The target is a dinitrogenase iron-molybdenum cofactor biosynthesis domain-containing protein from Pseudomonadota.

Target sequence: MRIAVASQNFRTVTPHAGKTRRFLIFEVATGAPAREAGRLDLPKELSIHEFRGEGPHPLDEVEAVIAGSAGEGFVRRMAARGIRAVATAETDPAEAAAALAAGRLRPAAPHDHDDEDGCCH

Starting nanobody, numbered sequentially along the chain: EVQLVESGGGLVKPGGSLRLSCAASGFIVSRVMMFWFRQAPGKEREFVSAINKYHPTKYADSVKGRFTISRDNAKNSLYLQMNSLRAEDTAVYYCVTLIQEGGHFIFYWGQGTLVTVSS

Modelled complex:
């Protein structure tokens, strides 16, 4: 199971899933610790917020994306790609990935008023 | 060493056609995701097209039906066939690839080739 975790500093889980361009990529077998398989630093044009339309995207290789927060618009765009988007209070990316793969990560509900993926300029 | 060298840009009249080429070295084109991007003067850079080993090709809505992305594995090259060109297609066009090297996913960009669509 391959899981992407939004992480601007590559050490902690970052909010604002749609605008985040940096992800830790984990390979996780059920019941095992998450193994860091790679790091992804997207060009601005390929952030989910900026990427308009369907088709090949670097995140299409993952089954799930974890972030500190995710708007309803981000969740819908990921679901259209077959990718589960999960918001979590967990701050350790590897722990979050392992917990999700084990079915123990409790997702926070997407915020009803944050359907633009959050905002930072 | 990864290198991408675009060519084929130039001046063309509206309604005309142009074929861009991207010669790749240091990796195998058929094994990676490849992209075309463009940037018009004074405008933000934009996605044009993508090709992947396992997925259908993709186009930005503004170019769909007029542009065709393809690759030639024997020549290790990427192409963009541009038909029915319009003034708004005037831009520098970039060949781009995503390569996993060890634990990092790295984007490599070519130098760009200028396409000017003008009477």
């Amino acid at each position: 199971m391959r899981i992407a975790v939004a992480s601007q500093n590559f050490r902690t889980v970052t909010p604002h899933a749609g605008k985040t361009r940096r992800f830790l990529i984990f390979e996780v077998a059920t019941g095992a610790p998450a193994r860091e398989a790679g790091r992804l630093d997207l060009p601005k044009e390929l952030s989910i917020h900026e990427f308009r339309g369907e088709g090949p995207h670097p995140l299409d290789e993952v089954e799930a994306v974890i972030a500190g927060s995710a708007g309803e618009g981000f969740v819908r765009r990921m679901a259209a790609r077959g990718i589960r988007a999960v918001a979590t209070a967990e701050t350790d990316p590897a722990e979050a990935a392992a917990a999700l793969a084990a079915g123990r990560l409790r997702p926070a509900a997407p915020h009803d008023h944050d359907d633009e993926d959050g905002c930072c300029h | 060493e990864v290198q991408l060298v675009e060519s084929g840009g130039g001046l063309v009249k509206p309604g005309g056609s142009l074929r861009l080429s991207c010669a790749a070295s240091g990796f195998i084109v058929s094994r990676v995701m490849m992209f075309w991007f463009r940037q018009a003067p004074g405008k933000e850079r934009e996605f044009v097209s993508a090709i992947n080993k396992y997925h259908p090709t993709k186009y930005a809505d503004s170019v769909k039906g007029r542009f065709t992305i393809s690759r030639d594995n024997a020549k290790n090259s990427l192409y963009l066939q541009m038909n029915s060109l319009r003034a708004e297609d005037t831009a520098v066009y970039y060949c781009v690839t995503l390569i996993q090297e060890g634990g990092h996913f790295i984007f490599y960009w070519g130098q760009g080739t200028l396409v000017t669509v003008s009477s």

The structures and binding effects described here may be plausible, but all are computed rather than measured.

## Round 1: K58A

Q: The binder's K58, in CDR2, lies against target E54, G55 and P56 and hydrogen-bonds to the E54 backbone. What does K58A do?

A: The variant is predicted to bind much more tightly and becomes the working design. Alanine keeps target G55 and P56, while binder F47 gains contact with target L46, and binder H104 with target R39. A small side chain may let the surfaces settle together, outweighing the lost hydrogen bond.

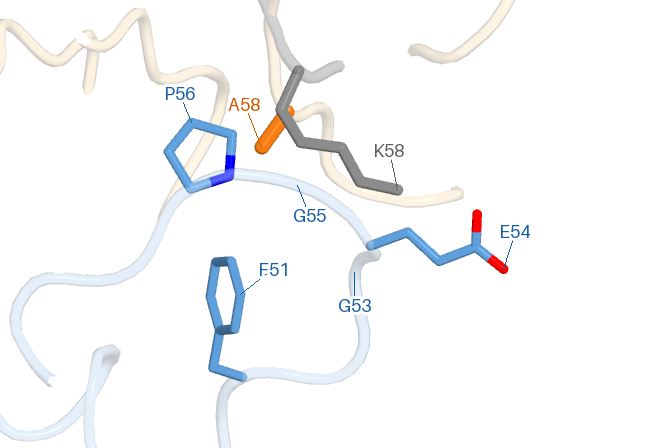
K58A near target E54, G55 and P56, with the old side chain gray, the new one orange and target residues blue. These views use one predicted model apiece and draw its polar contacts as dashes; the text counts only contacts that most of the models share.

## Round 2: M33I+A58W

Q: In CDR1, M33 touches target P56, H57 and P58, while the binder's A58 meets target G55 and P56. How does M33I+A58W fare?

A: The calculation strongly disfavors it and finds no reliable binding arrangement. Tryptophan may crowd the target loop, or branched isoleucine may fit poorly where flexible methionine sits.

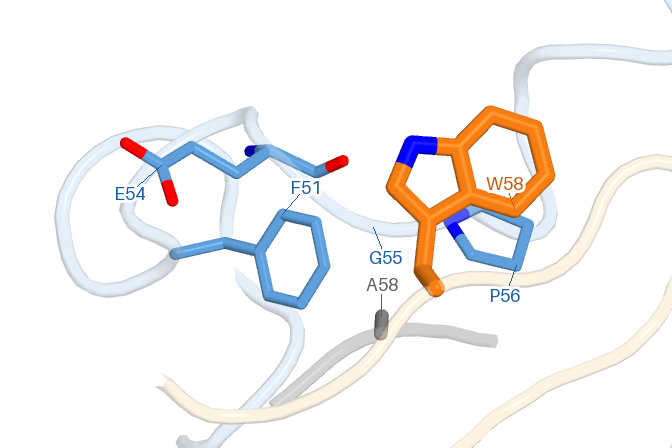
A58W beside target F51, E54, G55 and P56.

## Round 3: F105R

Q: F105, in CDR3, rests against target I25, G38, R39 and L40, with a backbone-to-backbone hydrogen bond to R39. What happens with F105R?

A: Predicted binding is far weaker, and the complex cannot be modelled with confidence. A charged side chain probably suits this partly hydrophobic patch poorly.

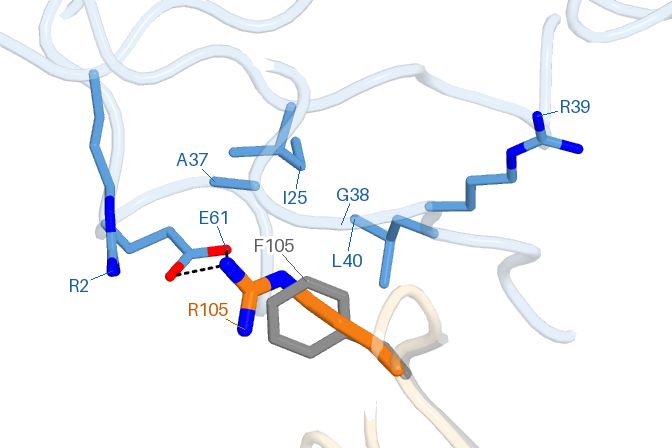
F105R with target I25, G38, R39 and L40.

## Round 4: F105W

Q: F105W puts a larger ring on that same patch. How does it compare?

A: Predicted binding is about the same, and phenylalanine stays. Tryptophan keeps target I25, L40 and the backbone bond, trading G38 for E61. Elsewhere, binder L98, Q100 and H104 lose their respective contacts with target L40, A37 and R39. The larger ring's packing may offset those losses.

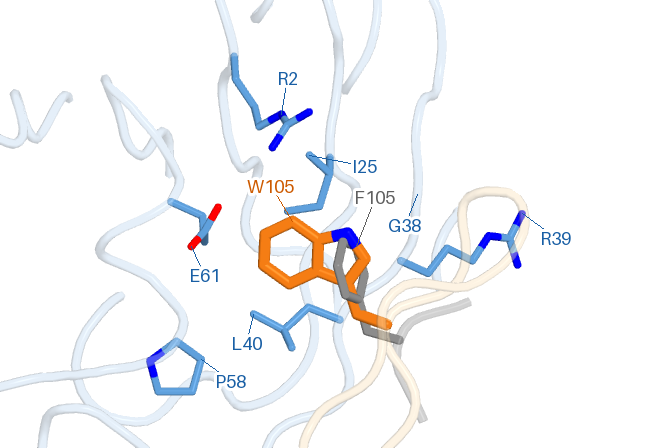
F105W with target I25, R39, L40 and E61.

## Round 5: T57W+H104Y

Q: T57 in CDR2 only grazes target E54, G55 and P56, and H104 in CDR3 leans on target R39. What follows from T57W+H104Y?

A: This pair is predicted to bind much more weakly. The tyrosine keeps the contact with target R39 and adds a hydrogen bond to it, while the tryptophan skims target G55 and P56. These contacts do not explain the loss.

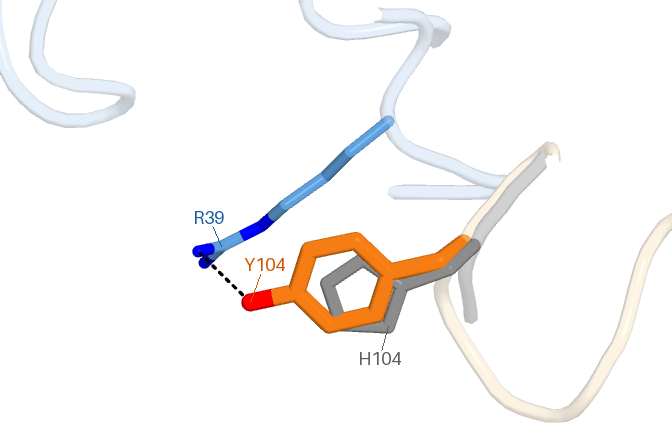
H104Y next to target R39.

## Round 6: F105Y+F107L

Q: Binder F105 covers the patch around target L40, and its CDR3 neighbor F107 touches target L42, P43 and L46. What about F105Y+F107L?

A: It is heavily disfavored by the calculation, with no dependable model of the complex. The added hydroxyl, the lost ring or both could be responsible.

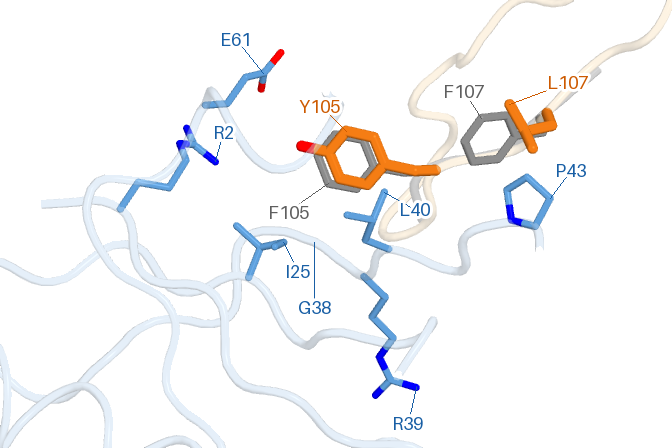
F105Y+F107L with target I25, R39, L40 and P43.

## Round 7: Y59A+F107K

Q: Y59 in CDR2 brushes target G53 and E54, while binder F107 sits on target L42, P43 and L46. What does Y59A+F107K do?

A: Much weaker binding is predicted, and the binder's placement is uncertain. Lysine's charge among nonpolar residues is a plausible cause, though Y59A may contribute.

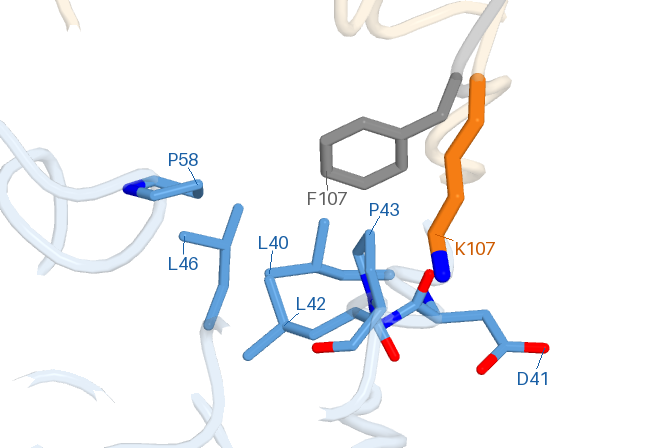
F107K overlaid on the earlier design's pose, near target L42, P43 and L46.

## Round 8: F35V+T57H

Q: F35 in CDR1 contacts target L46, and binder T57 lies at the fringe of target E54 to P56. How does F35V+T57H do?

A: The calculation disfavors it by a wide margin and yields no convincing complex. Valine may be too short to reach the leucine, but this round cannot separate the substitutions.

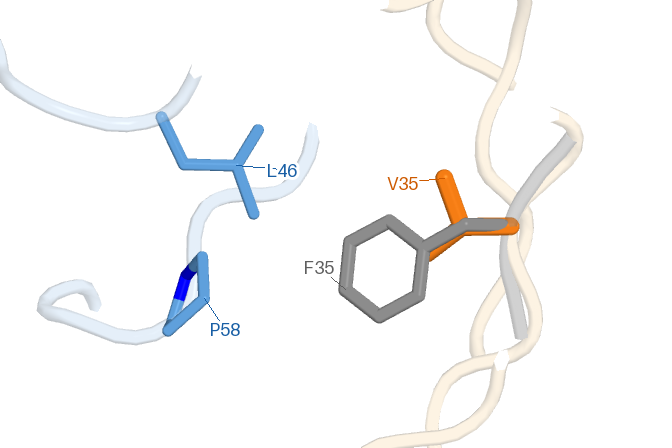
F35V overlaid on the earlier design's pose, near target L46 and P58.

## Round 9: F107Y

Q: F107Y adds a hydroxyl to the ring that meets target L42, P43 and L46. What is the effect?

A: The variant is predicted to bind far more weakly, with no trustworthy bound structure. One possibility is that the hydroxyl lacks room or a hydrogen-bonding partner on this nonpolar surface.

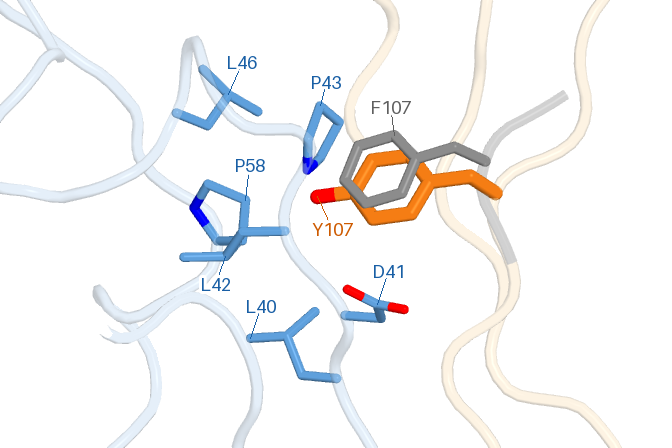
F107Y with target L42, P43 and L46.

## Round 10: Y59T+F107P

Q: Y59T+F107P replaces the tyrosine near target G53 and E54 and the ring against target L42, P43 and L46. Where does it land?

A: It is strongly disfavored, and the calculation cannot place the binder reliably. Proline removes the aromatic surface and may distort CDR3, although the threonine's share is unknown.

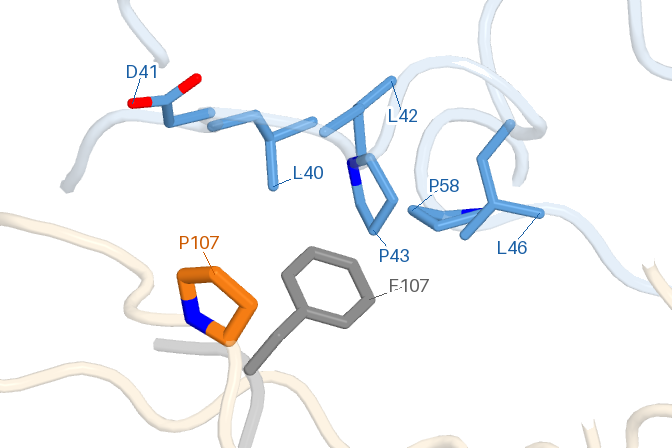
F107P with target L42, P43 and L46.

## Round 11: L98A

Q: L98, in CDR3, spans target L40 and P58. What comes of L98A?

A: Predicted binding weakens sharply, leaving no well-defined complex. Alanine probably leaves a gap between these hydrophobic residues.

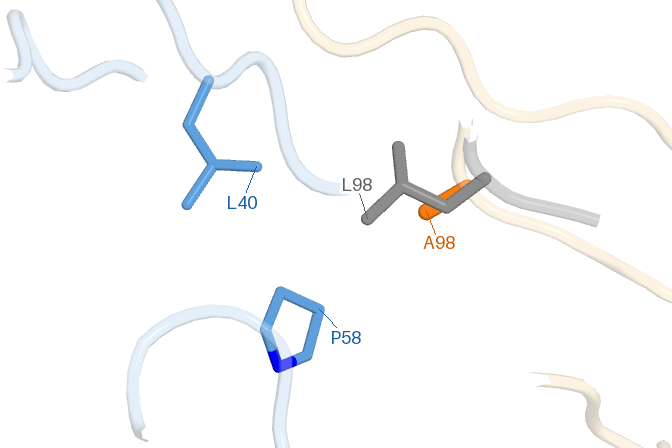
L98A beside target L40 and P58.

## Round 12: F105I

Q: F105I offers a branched hydrophobic side chain where the ring meets target I25 and G38 to L40. How does it fare?

A: The calculation strongly disfavors it and leaves the binding geometry unresolved. Since tryptophan is tolerated, the patch seems to need a broad, flat ring as well as hydrophobicity.

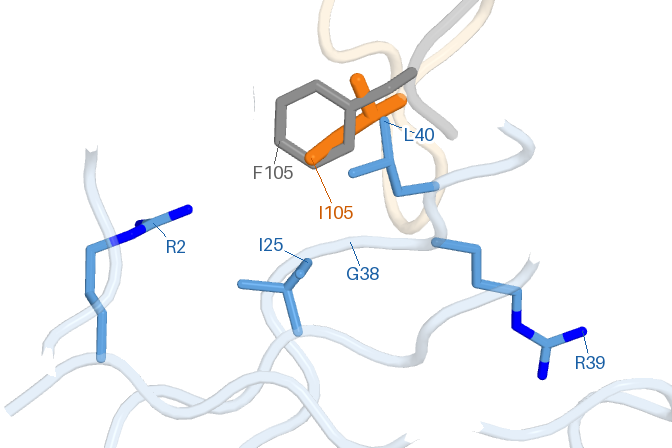
F105I with target I25, G38, R39 and L40.

## Round 13: Y59F+F105E

Q: Y59F+F105E removes a hydroxyl from the residue near target G53 and E54, and swaps the ring on target I25 and L40 for an acid. What results?

A: The pair is predicted to bind much more weakly, without a credible docked structure. Losing the ring at 105 is the likely cause, given F105R and F105I, but Y59F is not tested alone.

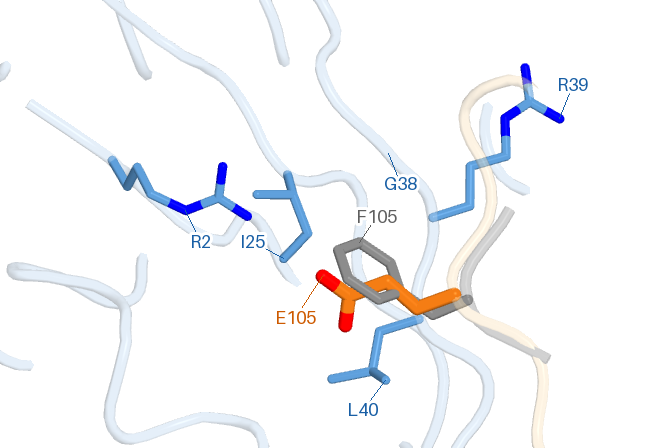
F105E with target R2, I25, R39 and L40.

## Round 14: L98M

Q: What if L98M replaces the leucine on target L40 and P58 with a more flexible chain?

A: Predicted binding is essentially unchanged, so leucine stays. Methionine keeps target P58 but loses L40, and presumably supplies enough nonpolar bulk where alanine does not.

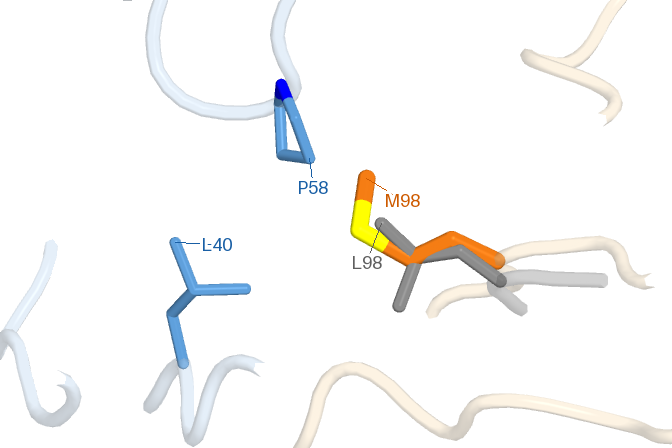
L98M beside target L40 and P58.

## Round 15: F35V

Q: What does F35V do by itself, shortening the side chain that touches target L46?

A: It is predicted to bind far more weakly, and no reliable complex emerges. This substitution is therefore enough to cause a loss like that in round 8, probably because valine cannot fill the ring's space.

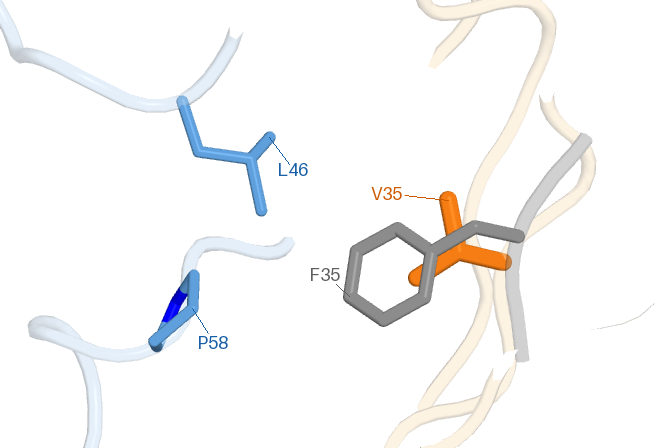
F35V beside target L46 and P58.

## Round 16: F107I

Q: F107I exchanges the ring on target L42, P43 and L46 for another nonpolar group. How does it compare?

A: The calculation heavily disfavors it, and its contacts cannot be assigned with confidence. Together with F107Y, this suggests that both phenylalanine's shape and its nonpolar edge matter.

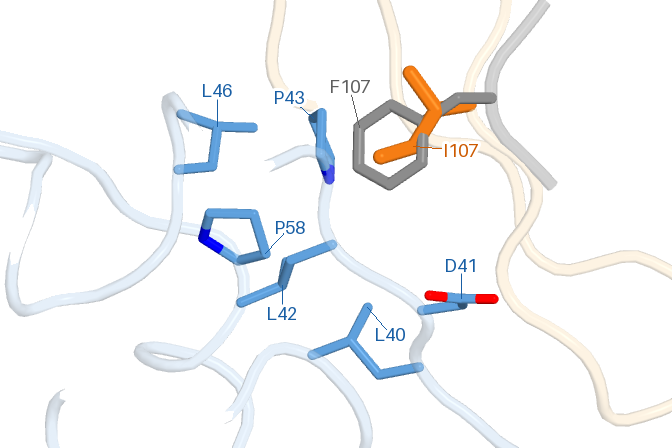
F107I with target L42, P43 and L46.

## Round 17: P56E

Q: The binder's own P56, in CDR2, makes no consistent contact with the target. What does P56E do?

A: Much tighter binding is predicted, and P56E joins K58A in the working design. The glutamate rests against target P56, while binder H104 loses contact with target R39. No new salt bridge appears, so the gain may come from added packing or from freeing the backbone of proline's constraint.

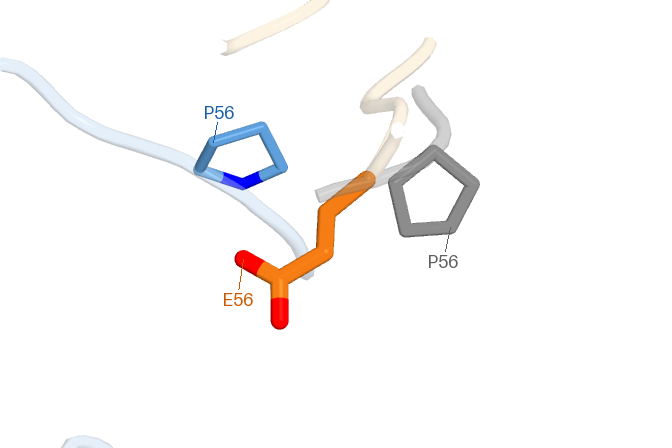
The binder's P56E beside target P56.

## Round 18: E56N

Q: Binder E56 now touches target P56. What happens when E56N makes it shorter and neutral?

A: The calculation has no clear preference, and glutamate stays. Asparagine keeps the same contact, suggesting that negative charge is not essential here.

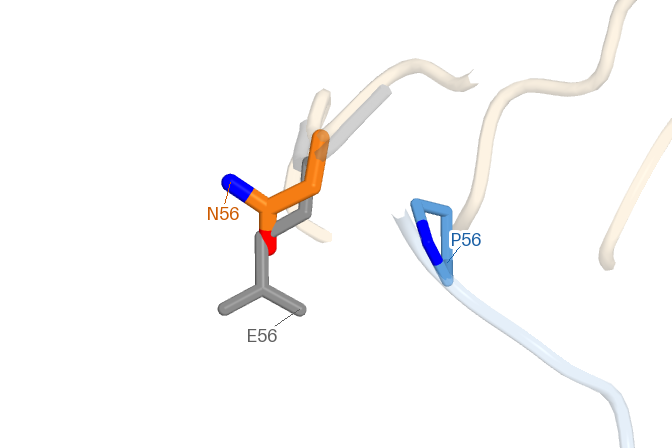
E56N beside target P56.

## Round 19: Y59K+G103L

Q: Binder Y59 lightly touches target G53 and E54, and G103 in CDR3 shares a backbone hydrogen bond with target R39. How does Y59K+G103L fare?

A: The pair is predicted to bind more tightly and enters the working design. Leucine keeps the backbone bond and adds contact with target A37, lysine remains peripheral, and binder F105 loses contact with target I25. The new packing may explain the gain, but neither substitution is tested alone.

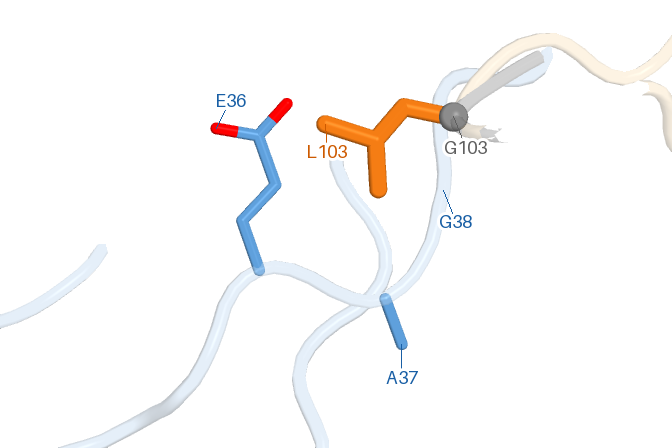
G103L with target E36, A37 and G38.

## The resulting design

The best design in the series carries P56E+K58A+Y59K+G103L and is predicted to bind much more tightly than the start.

Final sequence: EVQLVESGGGLVKPGGSLRLSCAASGFIVSRVMMFWFRQAPGKEREFVSAINKYHETAKADSVKGRFTISRDNAKNSLYLQMNSLRAEDTAVYYCVTLIQEGLHFIFYWGQGTLVTVSS

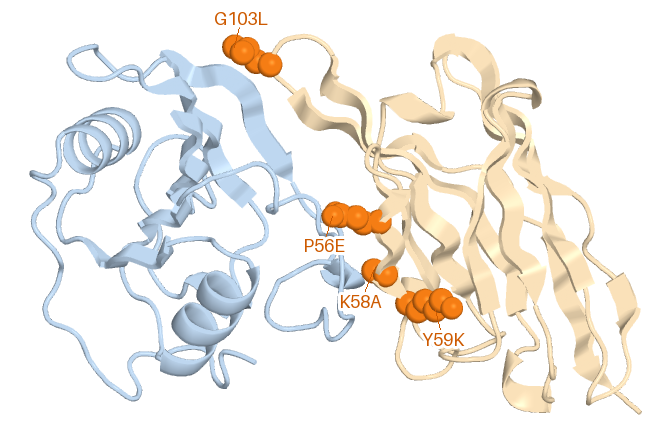
The final complex, with the target pale blue, the binder pale orange and side chains that differ from the start as orange spheres.

## What this target wants

The predictions favor a hydrophobic center over target L40, L42, P43, L46 and P58. On the binder, that means phenylalanine at 35 and 107, phenylalanine or tryptophan at 105, and leucine or methionine at 98. The backbones of binder 103 and 105 hydrogen-bond to the target strand at R39.

Around this center, binder M33, F37 and F47 add packing, and binder E44 and R45 form salt bridges with target K44 and E45, though none is varied alone. Facing target P56, the calculation favors a small alanine at binder 58 and glutamate or asparagine over proline at binder 56. Binder L103 and K59 are favored as a pair.

The predictions argue against valine at 35, alanine at 98, nonaromatic replacements at 105 or 107, and even an added hydroxyl at 107. They also favor overall fit above any single hydrogen bond: K58A loses one and is strongly favored, while T57W+H104Y gains one and is strongly disfavored.